Student: How does a binder cover a site where greasy methionines lie on exposed strands, among backbone groups that need hydrogen bonds and side chains of both charges? The target is a YrrS family protein from Planococcus.

Its sequence is: MINTSWEPIGTKQKGDHVSVYQKNSADWNEKVQAVSYATGLDQNNMYVMMIKNGGGPQKSIATVQSKDESEKYRVHMEWVDGEGWKPVKMDVLKTLNGAY

The starting minibinder, of 93 residues, is: MKFIAKIYEFEGKDFAILQIYNEEGQPLFMDIVKKSELKTLKIKILSKDSILVKIGKKVILARSKDDGQFSPIEELPKSLKSKIKKKIIEIEN

Tutor: It has to bury nonpolar surface while replacing the water it strips from polar groups. All structures and binding effects here are model predictions, so experiments might show something different. I'll label target residues as such; the rest are the binder's.

Student: In a binder loop, P72 grazes target Y21, P77 rests on target Y47, and E75 lies against target K23 and W28, hydrogen-bonding to the lysine's backbone. Is P72Y+E75L+P77A tolerated without loss of affinity?

Tutor: No, predicted affinity falls sharply. The mutant has no reliable bound pose. Losing the prolines may loosen the loop, but no single substitution can be blamed.

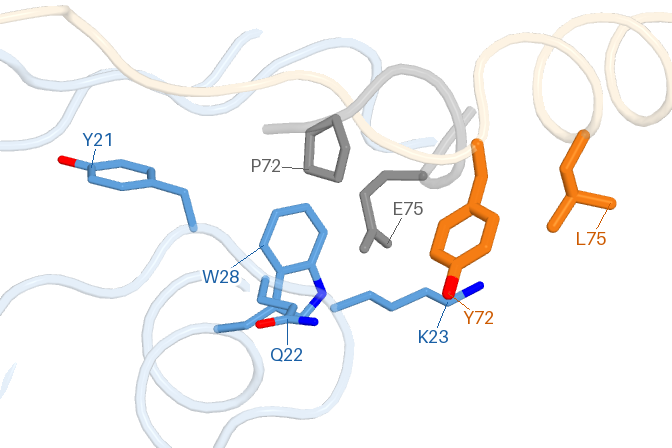
E75L and P72Y laid onto the earlier pose near target Y21, K23 and W28, with old side chains gray, new ones orange and target residues blue. These views use one predicted model apiece and draw its polar contacts as dashes; some don't hold up in repeat predictions, and the text doesn't count them.

Student: I17, on strand 2, brushes target M49, while loop residue Q69 touches target Y21 and hydrogen-bonds to target N53. Does I17A+Q69I+E75M cost us anything in binding?

Tutor: Yes, a great deal of predicted binding is lost. No convincing complex emerges. Lost side-chain hydrogen bonds or a cavity at position 17 could be responsible.

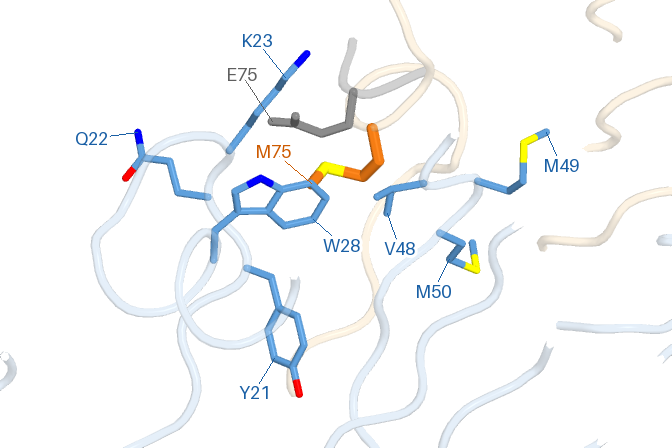
E75M near target Y21, K23, W28 and M49.

Student: Tell me whether I17E alone, at that light contact with target M49, gains or loses affinity.

Tutor: It is predicted to lose heavily. Its placement is uncertain; I infer that a charge is costly in a nonpolar spot, perhaps for the binder's own fold.

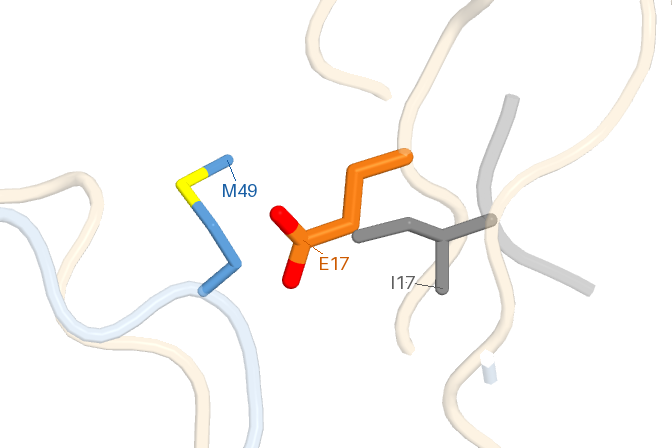
I17E beside target M49.

Student: Back to P72, which only just reaches target Y21. Is binding better after P72W, or not?

Tutor: Not better: it's predicted to be worse. Tryptophan settles against target M49 and M50, but the binder shifts. Q69 loses its backbone bond to target N53, F70 leaves target K52, and S71 leaves target W28. The new packing apparently fails to repay those losses.

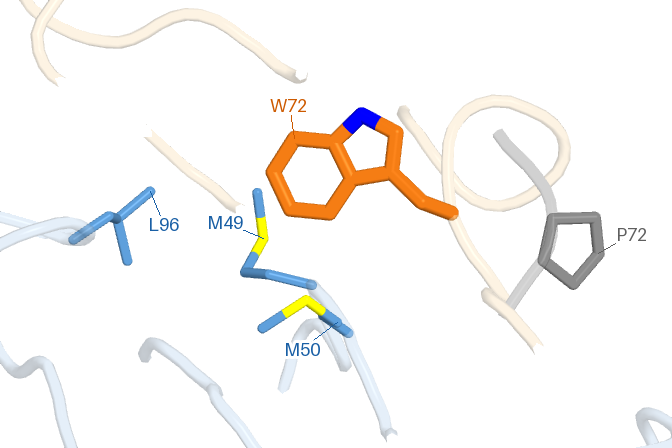
P72W near target M49, M50 and L96, with the old binder laid onto the new pose.

Student: On strand 3, M30 lies against target M50 and bonds through its backbone to target K52, which also forms a salt bridge with D31. Loop residue L76 covers target M49. Is M30L+D31N+L76K tolerated?

Tutor: No, modelled affinity drops steeply, with no dependable pose. Removing a salt bridge and putting a charge against methionine are both plausible causes.

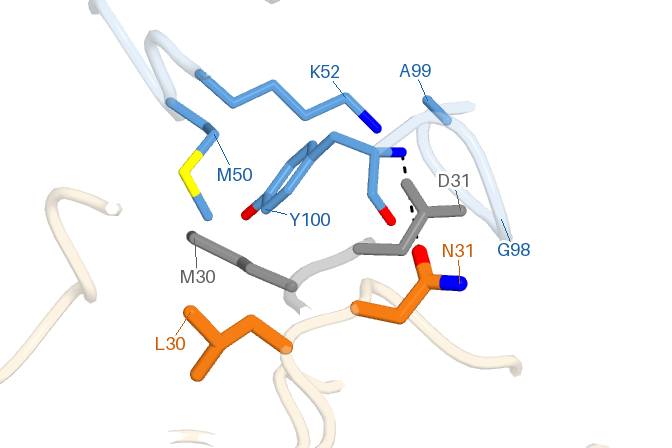
D31N and M30L near target M50, K52 and Y100.

Student: I32, also on strand 3, nestles among target M50, T63, L96 and N97. Does I32H cost us any binding?

Tutor: Yes, the computed loss is large. The bound arrangement is unresolved, but a flat, polar ring probably fills this partly greasy hollow poorly.

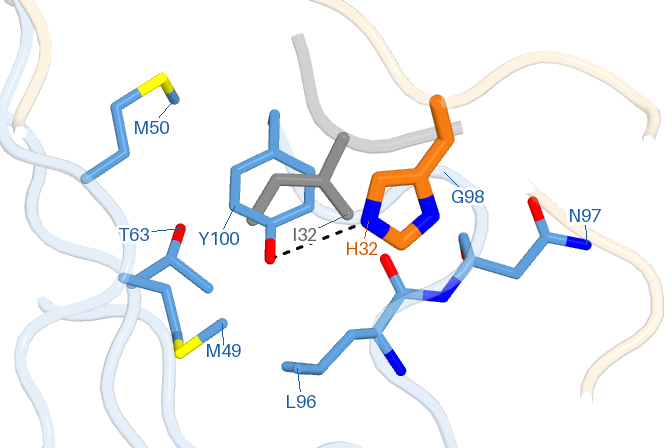
I32H among target M50, T63, L96 and N97.

Student: Tell me whether M30S alone, at the contact with target M50 and K52, gains or loses affinity.

Tutor: It gains predicted affinity and becomes the best design so far, so M30S carries forward. Serine keeps both the packing and the backbone hydrogen bond, so the contacts don't explain the gain. Perhaps a short side chain is easier to accommodate.

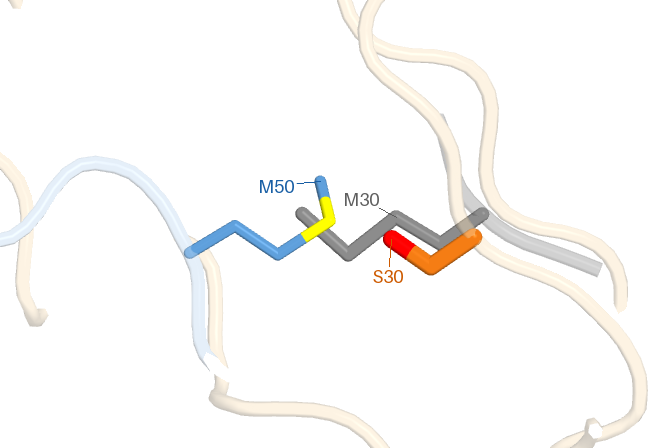
M30S beside target M50.

Student: Loop residue S71 touches target W28, and both its backbone and its hydroxyl hydrogen-bond to the backbone of target I51. Is binding better after S71I, or not?

Tutor: It's far worse in the prediction, and no trustworthy pose remains. Isoleucine lacks the hydroxyl, and its bulk may push the backbones apart.

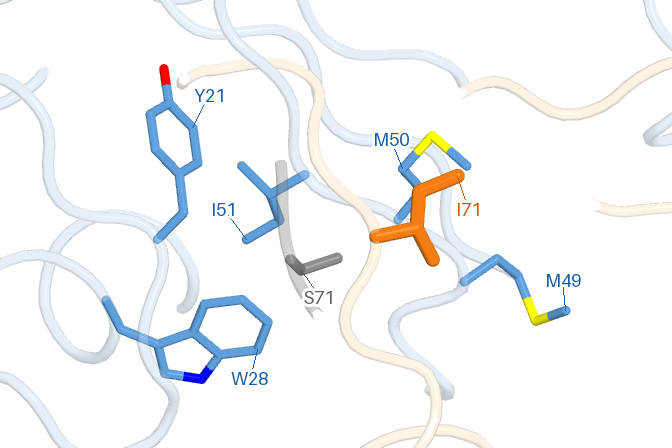
S71I laid onto the earlier pose near target W28, M50 and I51.

Student: K13, in another loop, forms a salt bridge with target E69. Is K13Y tolerated without loss of affinity?

Tutor: No, expected affinity is much lower. The mutant can't be placed with confidence. Neutral tyrosine cannot replace the charge pairing, which is the likely problem.

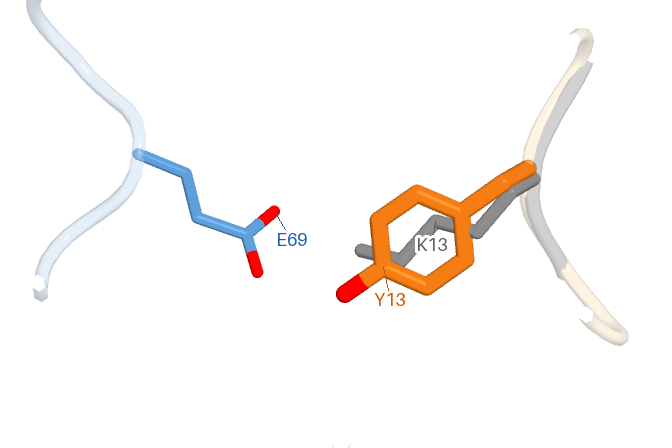
K13Y laid onto the earlier pose beside target E69.

Student: Leucine branches farther from the backbone than isoleucine. Does S71L, next to target W28 and I51, cost us binding?

Tutor: Yes, predicted binding falls severely, again without a clear pose. That both isomers lose suggests the position needs smallness, a hydroxyl, or both.

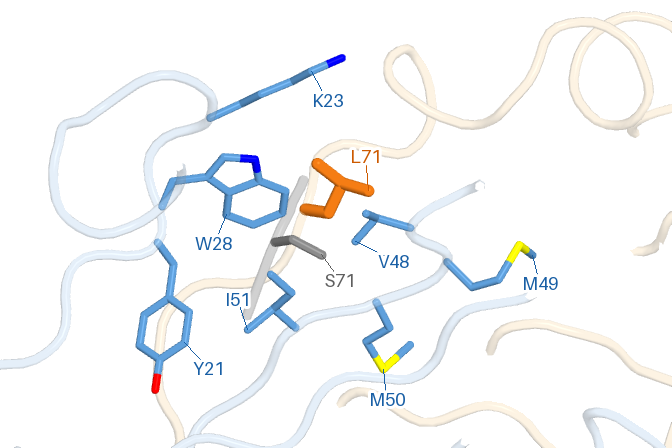
S71L near target Y21, W28 and I51.

Student: L80, on helix 2, leans on target M49. Tell me whether L80A gains or loses affinity.

Tutor: It loses a lot of computed affinity, and no credible complex forms. Alanine is probably too short to help F15 and L76 cover that methionine.

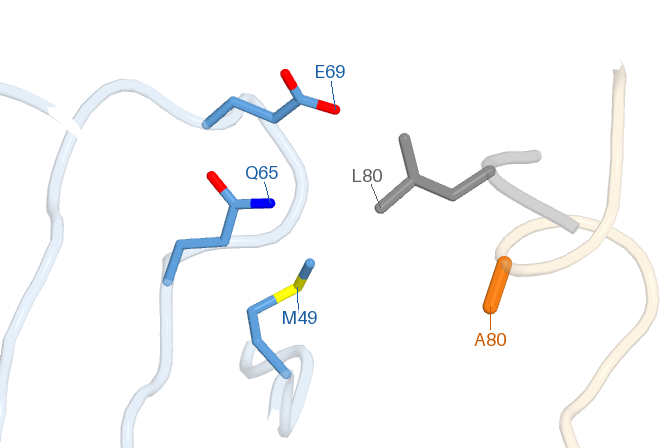
L80A laid onto the earlier pose near target M49, Q65 and E69.

Student: The backbone of loop residue D66 hydrogen-bonds to target N53. Is binding better after D66Y, or not?

Tutor: No, it's modelled as much worse, with the pose in doubt. Tyrosine could make the same backbone bond, so that contact doesn't explain it. The ring may crowd or reshape the loop.

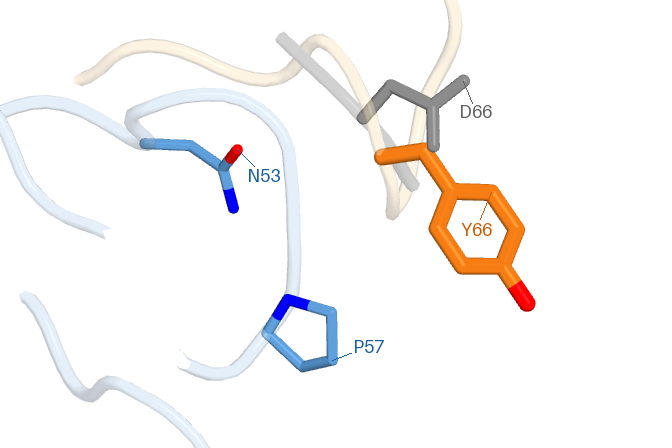
D66Y laid onto the earlier pose near target N53 and P57.

Student: K34, on strand 3, rests against target N97. Is K34S tolerated?

Tutor: No, predicted affinity is greatly reduced. Serine still touches target N97, while E75 loses its contact with target W28. These modest changes don't readily account for so large a loss.

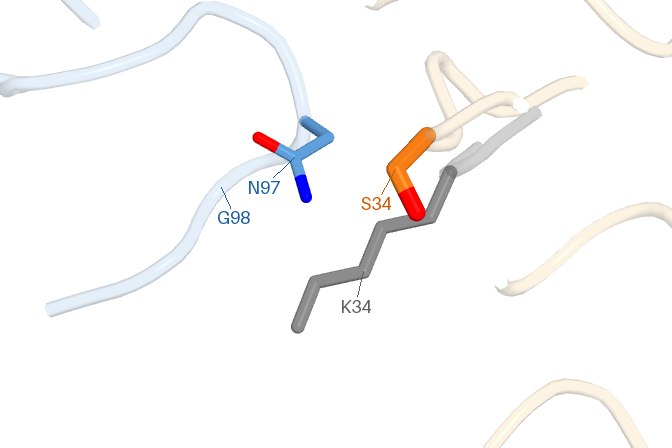
K34S beside target N97 and G98.

Student: In the best design so far, E75 lies against target K23 and W28 without a hydrogen bond. Does E75N cost us anything?

Tutor: No, it gains predicted binding, and E75N joins M30S in the best design so far. Asparagine keeps the packing and hydrogen-bonds to the backbone of target Y21 and K23. Its amide can donate to backbone carbonyls, as a carboxylate cannot, which probably explains the gain.

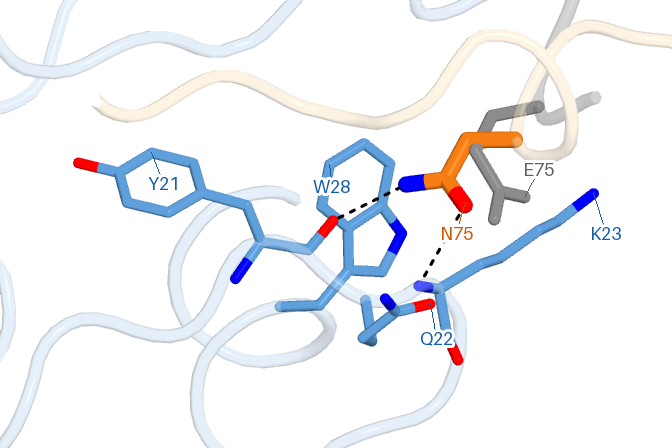
E75N near target Y21, Q22, K23 and W28.

Student: F29, on strand 3, has no lasting target contact. Q69 touches target Y21 and pairs backbones with target N53, and S79, on helix 2, skims target Y47. Tell me whether F29E+Q69G+S79Y gains or loses affinity.

Tutor: It gains modelled affinity, and all three carry forward into the best design so far. E29 forms a salt bridge with target K52, G69 keeps the backbone pairing, and Y79 lies against target Y47 while hydrogen-bonding to target E69. Elsewhere, I32 and K58 pick up contacts with target N97, and K65 with target N53. Charge pairing and aromatic packing may both help, but the credit can't be divided.

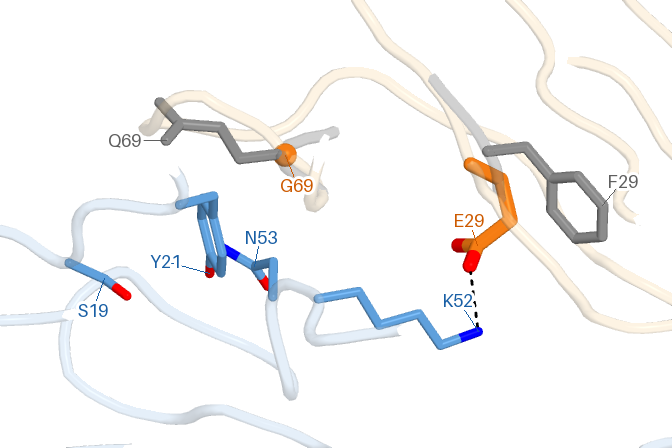
Q69G and F29E near target Y21, K52 and N53.

Student: D66 now only brushes target N53, G56 and P57. Is binding better after D66E, or not?

Tutor: Not better; predicted binding is about the same, so D66 stays. Glutamate makes no stable target contact. Unlike tyrosine, it preserves the charge and may leave the loop undisturbed.

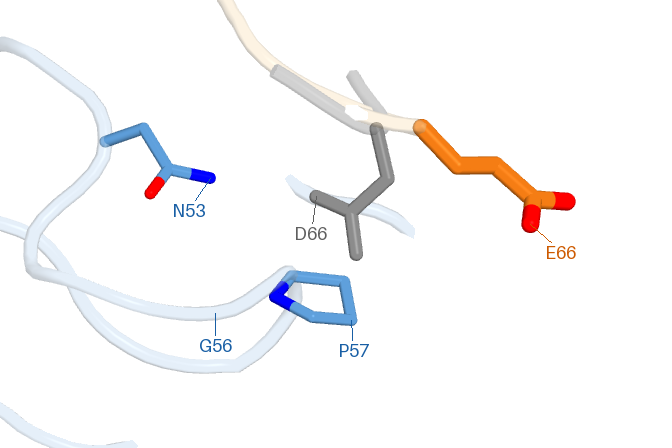
D66E near target N53, G56 and P57.

Student: I32 still sits among target M50, T63, L96 and N97. Is I32S tolerated without loss of affinity?

Tutor: No, computed affinity drops a long way. Yet serine hydrogen-bonds to the backbone of target L96, G98, A99 and Y100, and I17 gains a contact with target Y100. Meanwhile, the old packing at position 32 goes, F15 leaves target M49, and N75 loses its bond to target K23. New hydrogen bonds largely replace bonds to water, so they probably can't repay the lost nonpolar burial. That reading also fits I32H.

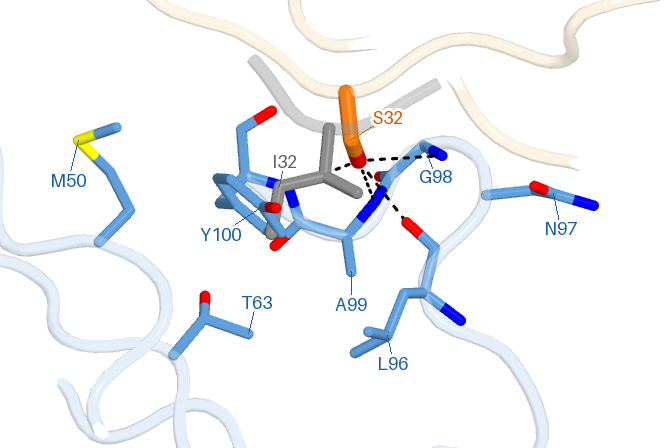
I32S among target M50, T63, L96, G98 and Y100.

Student: Y79 touches target Y47 and hydrogen-bonds to target E69. Does Y79Q cost us anything in binding?

Tutor: No real cost; predicted binding holds, and Y79 is kept. Glutamine hardly reaches target Y47, which suggests that tyrosine's contacts are dispensable, however attractive they look.

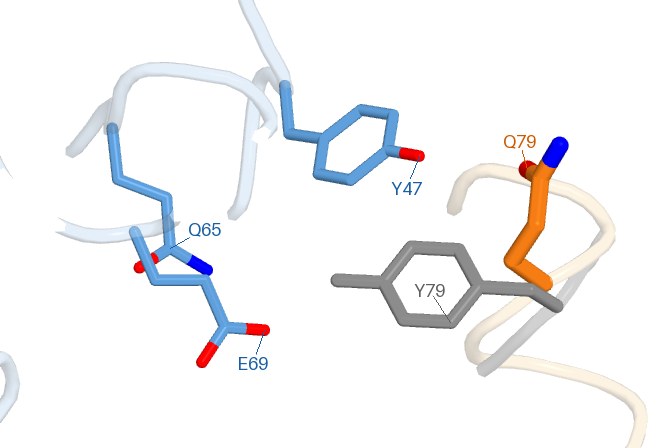
Y79Q near target Y47, Q65 and E69.

Student: Which design is best overall?

Tutor: The one carrying F29E+M30S+Q69G+E75N+S79Y. It is predicted to bind far better than the start, with a confidently modelled interface.

Its sequence is: MKFIAKIYEFEGKDFAILQIYNEEGQPLESDIVKKSELKTLKIKILSKDSILVKIGKKVILARSKDDGGFSPIENLPKYLKSKIKKKIIEIEN

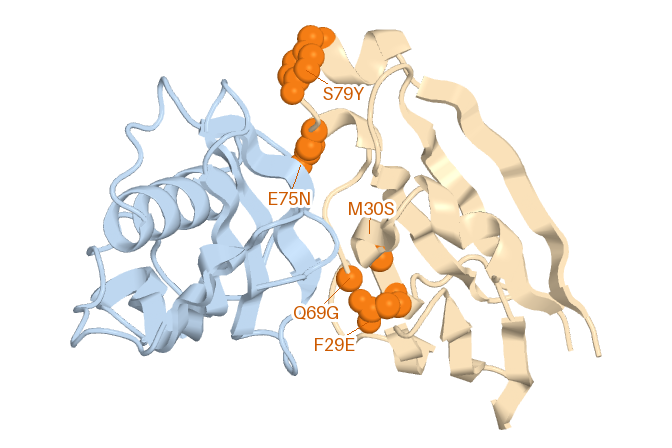
The whole final complex, with the target pale blue, the binder pale orange and side chains that differ from the start as orange spheres.

Student: So what does this target want from a binder?

Tutor: The predictions favor a nonpolar center, with I32 against target M50 and L96, F15, L76 and L80 around target M49, and P77 on target Y47. Single substitutions support sizeable hydrophobic side chains at 32 and 80 most directly.

Beside that center, they favor hydrogen bonds to the target's backbone: G69 with target N53, a small serine at 71 with target I51, and an asparagine at 75 with target Y21 and K23. Serine is preferred to methionine at 30. Charges are matched, K13 with target E69 and E29 with target K52, though E29 is never tested alone. Lysine at 34 is worth keeping, for unclear reasons. Position 66 accepts either acid, and 79 accepts tyrosine or glutamine.

They disfavor polar residues at 32, an acid at 17, alanine at 80, tyrosine at 13, and bulky replacements at 66, 71 or 72. Above all, they favor adding contacts while the central packing and backbone pairing stay in place.